# Minibinder variants against a human thyroglobulin type-1 domain

The binder covers a surface of the human thyroglobulin type-1 domain made of a helical stretch and neighboring loop and strand segments, where nonpolar side chains lie among charged ones. It is a 91-residue helical minibinder that meets this surface with helices 2, 3 and 4. All structures are computed, and every statement about binding is a prediction from a modeled interface, not a measurement.

Target sequence: PTTCEKSRTSGLLSSWKQARSQENPSPKDLFVPACLETGEYARLQASGAGTWCVDPASGEELRPGSSSSAQC

Starting binder sequence: MSKKELLKLIKEAFKIIMKKYLEVKDLPPVERQLALQKMAFEKAKRAKSDEFAVAFLVAYVQFNSKNPEEIEFLIEEALKELEEKKKEKAQ

The two are predicted to dock like this:
């Protein structure tokens, strides 16, 4: 699997643990990255908190919480 | 839990994911994806077993992935995590 696909797996299982935990019944960030069919990160990522842009190869955020995500 | 048993649960969960997709297919792509993800996590929270809970999340990824190697990797990791969680509950 690609870096994005491995991150999606890791994030999903972490979210599953949070969803099944009595200690954190309402986690703020049940989130997994979106991966393209190529296996790279989608440039536009989204969660319930908003959208942000990432580098397709690394998944690193380009401009956290700043300018328009429309440039994705 | 065996891989075969988990695969059966994933197949059942996938039908539910597909039904939700049909309800939200007219939303813009990002909003549709978030609605599906949110529903899958809500089902995982309310599932009657940890196994069925993880099956919903695997089914969500299977719906969004065209890479069988990713799905195989995810299933194997989920089986490991299910076993580890069972050990924690036994303590």
């Amino acid at each position: 699997p690609t870096t994005c696909e491995k991150s999606r797996t890791s994030g999903l299982l972490s979210s599953w643990k949070q969803a099944r935990s009595q200690e954190n019944p309402s986690p703020k960030d049940l989130f997994v990255p979106a991966c393209l069919e190529t296996g790279e990160y989608a440039r536009l990522q989204a969660s319930g908190a908003g959208t942000w842009c990432v580098d397709p190869a690394s998944g690193e955020e380009l401009r956290p919480g700043s300018s328009s995500s429309a440039q994705c | 839990m065996s891989k075969k048993e988990l695969l059966k649960l994933i197949k059942e969960a996938f039908k539910i994911i597909m039904k939700k997709y049909l309800e939200v297919k007219d939303l813009p792509p990002v909003e549709r994806q978030l609605a599906l993800q949110k529903m899958a996590f809500e089902k995982a929270k309310r599932a009657k077993s940890d196994e069925f809970a993880v099956a919903f999340l695997v089914a969500y990824v299977q719906f969004n992935s065209k890479n069988p190697e990713e799905i195989e990797f995810l299933i194997e990791e989920a089986l490991k995590e299910l076993e580890e969680k069972k050990k924690e509950k036994a303590q």

Substitutions are always in the binder. Each mutant is made from and compared with the working design, the best variant up to that point.

1. A78S with K85F is expected to enhance affinity. In helix 4, the lysine meets only target W16, whereas the phenylalanine also lies against target K17 and R20. Position 78 grazes target L13 either way. Broader coverage by the ring may help, though neither substitution is tested alone. Both enter the working design.

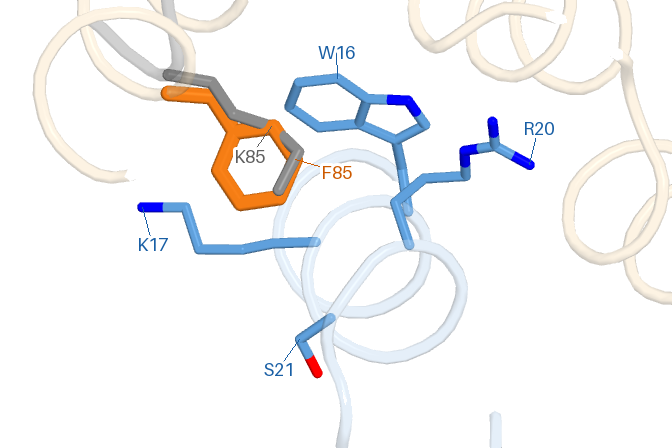
K85F is shown with the old side chain gray, the new one orange and target W16, K17, R20 and S21 blue. Each close-up shows one of several predicted models, with close polar atoms joined by dashes; the discussion ignores those that don't recur across predictions.

2. F73L leaves predicted affinity about the same. The helix 4 phenylalanine rests on target P1, K6 and T9, while leucine only brushes P1 and T9. The ring appears dispensable here, although new helix 2 contacts with target F31 and V32 could be compensating. The substitution is not kept.

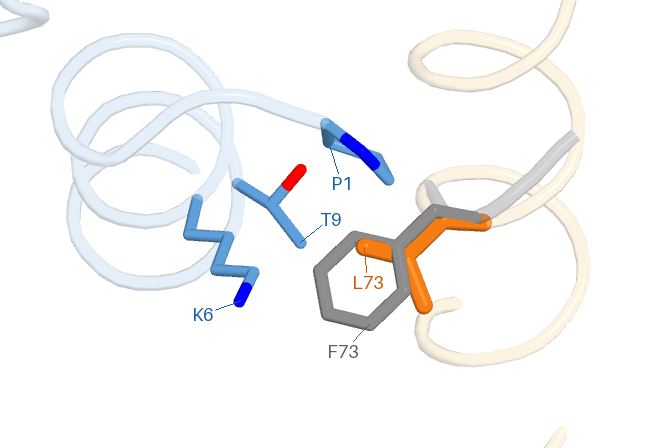
F73L is shown with target P1, K6 and T9.

3. Q37V is predicted to be harmless, without a gain. In helix 2, glutamine skims target loop residues L30, F31 and V32, and valine settles against V32 alone. Binder F41 also loses contact with target S15, perhaps offsetting the closer fit. The working design is unchanged.

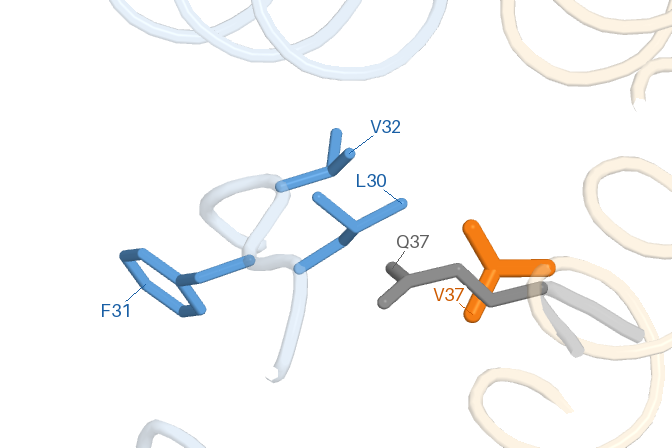
Q37V appears beside target L30, F31 and V32.

4. With A47Y, predicted affinity falls. This binder loop position keeps its backbone hydrogen bond to target R20, and the ring adds no contact. Binder K45 and S49 lose their backbone bonds to that arginine while binder K48 gains one, suggesting that tyrosine disturbs the loop's fit. Alanine stays.

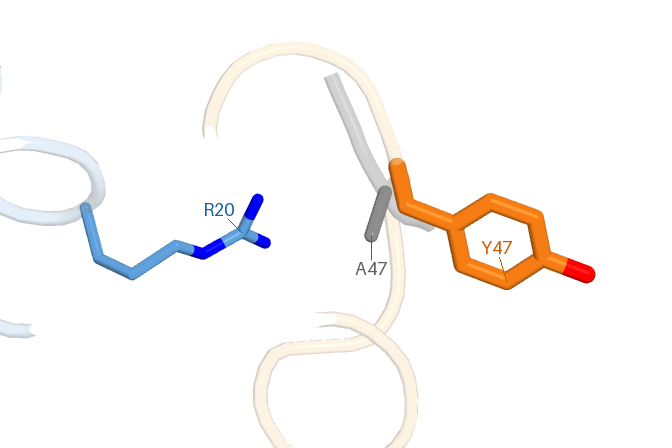
A47Y is shown next to target R20.

5. Q37H, L57P and F73Y together make predicted binding stronger. Histidine turns glancing contacts with target L30, F31 and V32 into close ones and hydrogen-bonds to target S15. Proline, in helix 3, keeps target W16 but gives up target L12, which binder Y60 now covers. Tyrosine retains the contacts with target P1, K6 and T9. The benefit cannot be assigned to one substitution, and all three are carried forward.

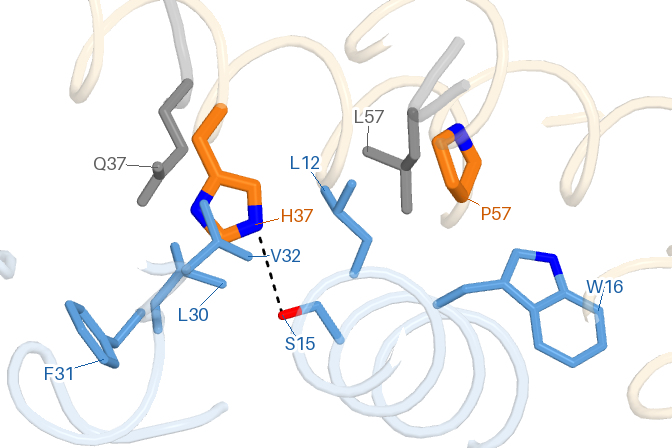
Q37H and L57P are shown with target L12, S15, W16, L30, F31 and V32.

6. Predicted affinity rises slightly with L74I. The helix 4 leucine touches target T9 and L13. Isoleucine keeps only T9, and binder P57 picks up target L13. The different branching may let the neighboring helices fit a little better. L74I joins the working design.

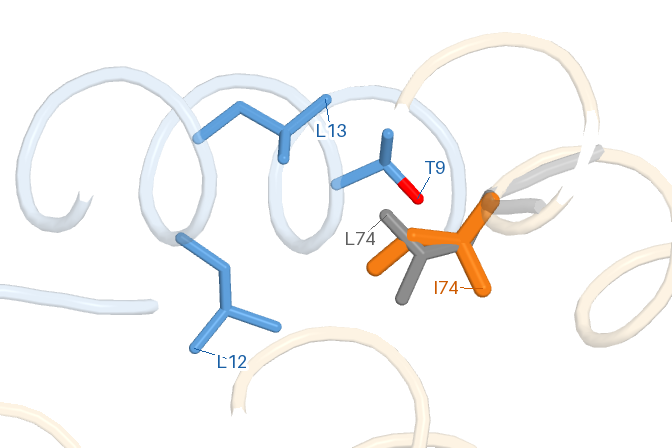
L74I appears with target T9, L12 and L13.

7. K45Q with F85K makes little difference to predicted binding. Glutamine keeps the contacts with target A19 and R20 but hydrogen-bonds to the backbone of target P25 in place of target N24. Lysine at 85 retains target W16 and loses K17 and R20, which cautions against crediting the ring alone for mutant 1. Neither substitution is kept.

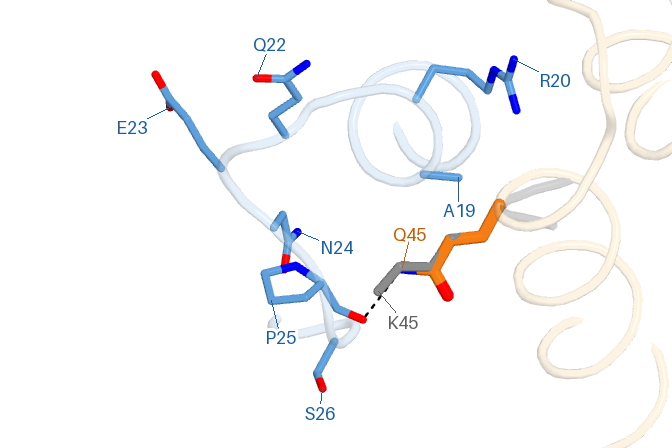
K45Q is shown with target A19, R20, Q22, N24 and P25.

8. A44I is predicted to be neutral. Isoleucine preserves the backbone hydrogen bond from helix 2 to target R20 and adds packing against target W16, A19 and R20. Binder H37, F41 and K45 each give up some contact, which may cancel the gain. The working design keeps alanine.

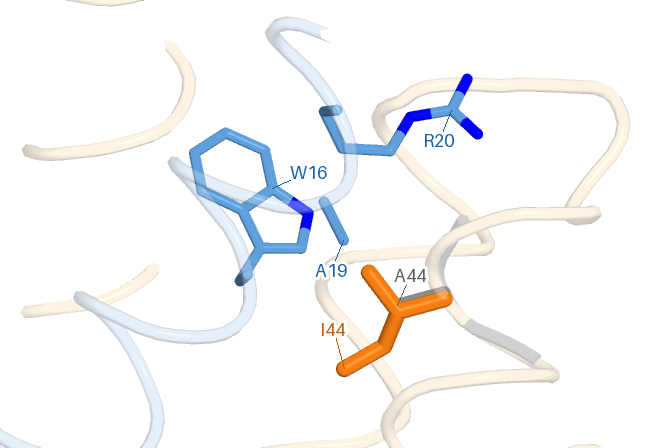
A44I appears beside target W16, A19 and R20.

9. With Q33T and V54I, predicted affinity holds level. Threonine loses the glutamine's hydrogen bond to the backbone of target V32 and its contact with target A34. Isoleucine in helix 3 reaches target L13 as well as W16. The effects may be small or may offset each other, and the pair is set aside.

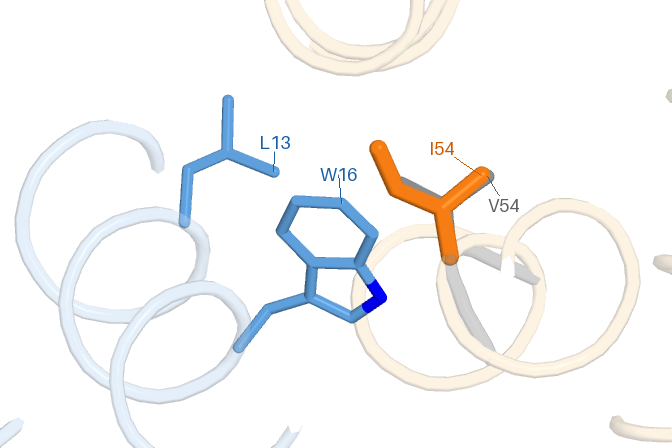
V54I is shown with target L13 and W16.

10. N67H with E69M is expected to leave affinity much as it is. In the binder loop after helix 3, histidine preserves the asparagine's hydrogen bond to target E5, bonds to the backbone of target E37 and shifts its packing to target T38. Position 69 hardly reaches target P1 with either side chain. Neither is adopted.

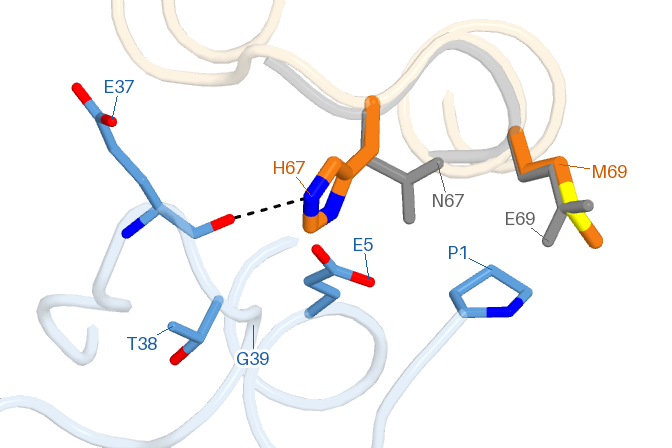
N67H and E69M appear with target P1, E5, E37 and T38.

11. F41N, E70D and S78Y together make predicted binding far weaker. The helix 2 phenylalanine sits against target S15, A19, P25 and L30, whereas asparagine makes only faint contacts, and binder H37 loses target L30 and F31. Aspartate keeps the salt bridge to target R8. Tyrosine adds packing and hydrogen bonds around target L12 and L13. Losing the ring at 41 is a plausible cause, but the other substitutions may contribute. None is kept.

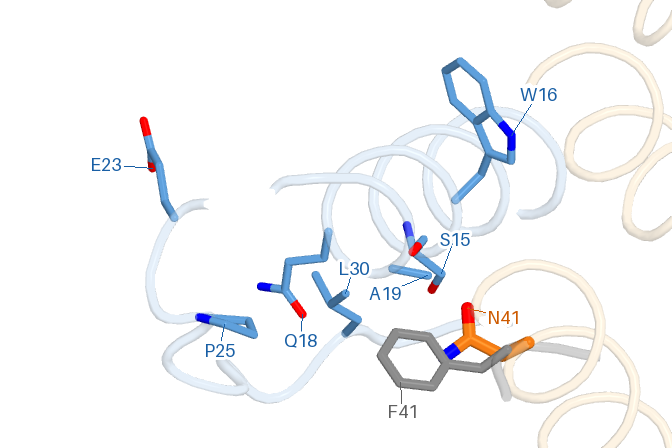
F41N is shown with target S15, W16, A19, P25 and L30.

12. Predicted affinity is essentially unchanged by A53G. The helix 3 alanine lies against target W16 and R20, while glycine only grazes W16. New backbone hydrogen bonds, from binder S49 to target R20 and binder D50 to target W16, may make up for the missing methyl group. Alanine remains.

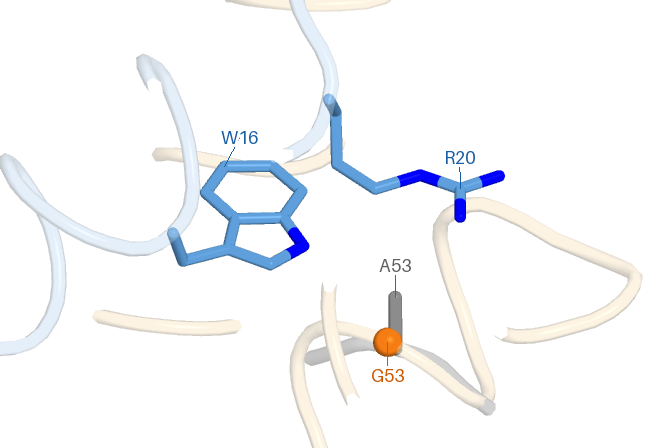
A53G appears next to target W16 and R20.

13. Y60W is predicted to be neither helpful nor harmful. Both rings cover target L12 and V32 from helix 3, and tryptophan also reaches target R8. Helix 2 gains some contacts and loses others. The site seems to accept a larger ring without rewarding it, and tyrosine stays.

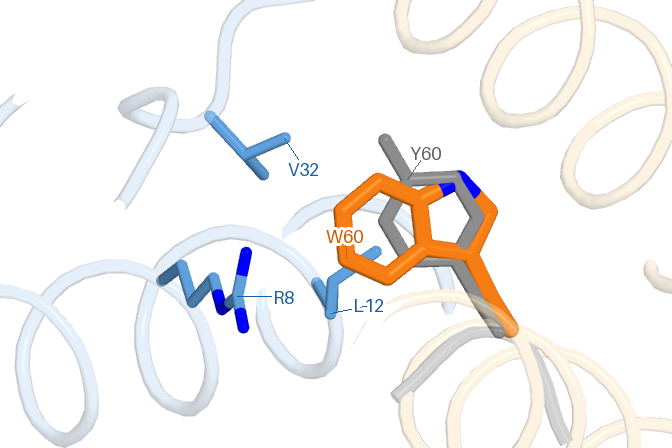
Y60W is shown with target R8, L12 and V32.

14. V54F is expected to reduce affinity. Like valine, phenylalanine leans on target W16, so its bulk brings no new partner. Among other shifts, binder K45 loses target A19 and its hydrogen bond to target N24. Since isoleucine is tolerated in mutant 9, the ring may exceed the room available. Valine is retained.

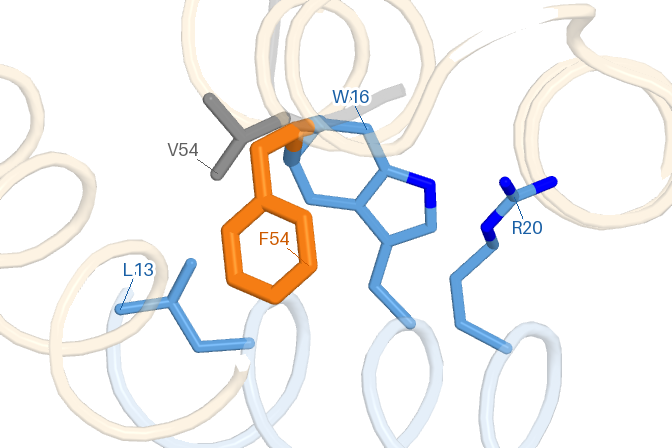
V54F appears with target L13, W16 and R20.

15. With V61E, predicted affinity is far lower. The helix 3 valine lightly touches target R8 and L12, and glutamate presses against both and forms a salt bridge with R8. Stripping water from a charged group beside a leucine may cost more than the ion pair returns. Binder L34 and K45 also lose contacts. The mutant is dropped.

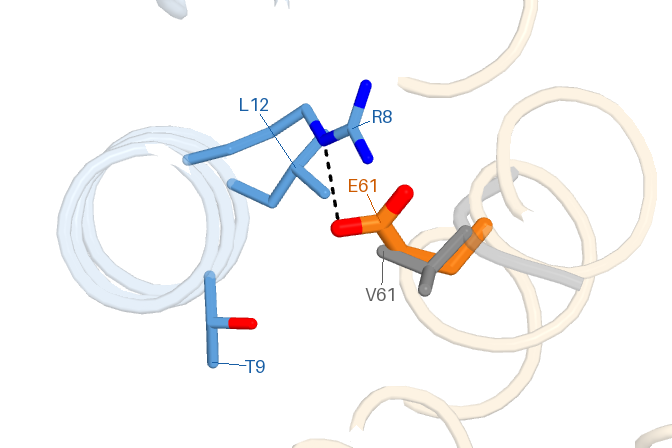
V61E is shown beside target R8, T9 and L12.

16. F41W with N67G is predicted to be harmful. Tryptophan covers the same target residues as phenylalanine and adds a hydrogen bond to the backbone of target S15. Glycine loses the hydrogen bond and packing with target E5, and binder L34 leaves target A46 and S47. A looser loop or a displaced helix 2 could be responsible. Neither substitution is carried forward.

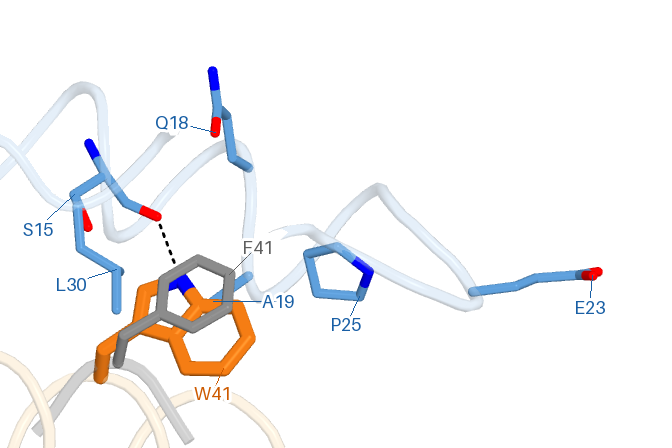
F41W appears with target S15, A19, P25 and L30.

17. K45Q, E81F and E88Q together leave predicted binding about as strong. Glutamine at 45 trades the hydrogen bond to target N24 for bonds to target Q22 and E23. Position 81 moves from target W16 to L13, and position 88 loses its salt bridge to target K17, which seems dispensable in this combination. The working design stands.

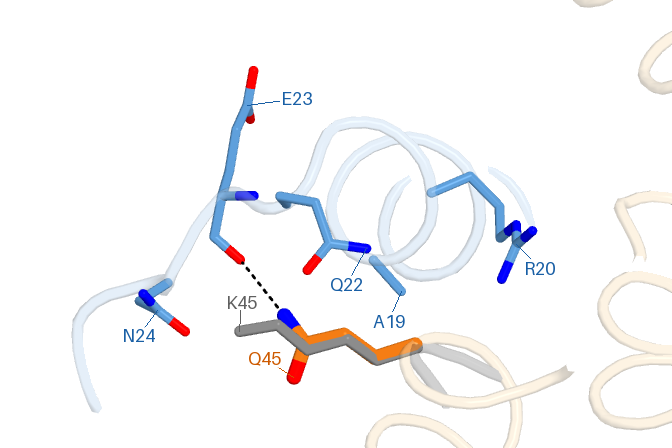
K45Q is shown beside target A19, R20, Q22, E23 and N24.

18. For Q33N with K45Q, predicted affinity neither rises nor falls appreciably. The shorter asparagine lets go of target V32 and A34. Glutamine at 45 again bonds to target Q22 and E23 instead of N24. Its backbone bond to target R20 survives in every K45Q mutant, which may explain the tolerance. The pair is not adopted.

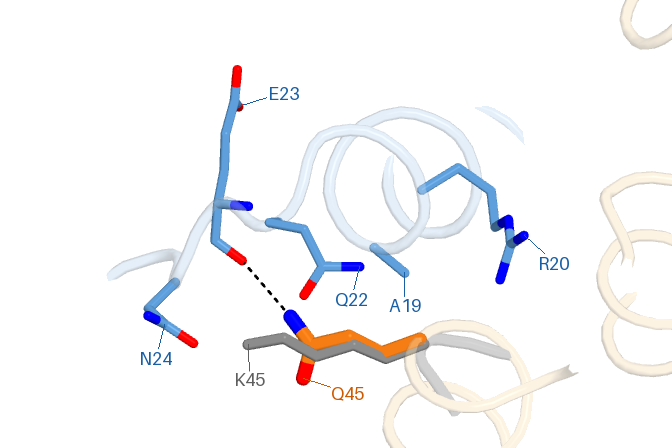
K45Q appears with target A19, R20, Q22, E23 and N24.

The best design overall is mutant 6, which carries Q37H, L57P, F73Y, L74I, A78S and K85F. Its predicted binding is far stronger than that of the starting binder, and its interface is modeled with confidence.

Final binder sequence: MSKKELLKLIKEAFKIIMKKYLEVKDLPPVERQLALHKMAFEKAKRAKSDEFAVAFPVAYVQFNSKNPEEIEYIIEESLKELEEFKKEKAQ

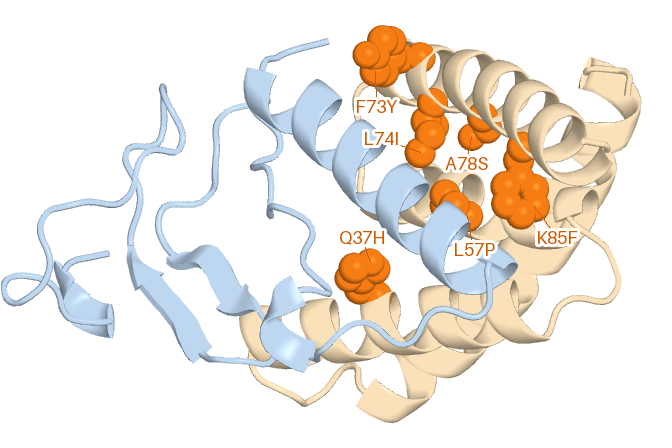
The whole final complex is shown with the target pale blue, the binder pale orange and side chains that differ from the start as orange spheres.

The predictions favor a binder that covers target L12, L13 and W16 with largely nonpolar side chains. These are compact at binder positions 53, 54 and 57 and aromatic at 60, with a slight preference for isoleucine over leucine nearby at 74. Phenylalanine at binder 41 spans the target's helix and adjoining loop, and histidine at 37 lies along that loop, though support for both comes from combined substitutions. The case for a ring at 73 or 85 is weaker.

Around this center, the favored design holds target R20 with backbone hydrogen bonds from binder 44, 45 and 47 and a salt bridge from binder D50. It also offers a hydrogen-bonding side chain at binder 67 to target E5 and an acid at binder 70 to target R8. Binder 33 and 45 accept other polar residues.

The predictions disfavor bulky aromatics at binder 47 and 54, a negative charge at 61 and, less certainly, a small polar residue at 41 or glycine at 67. Added contacts alone, even a salt bridge, do not ensure higher predicted affinity.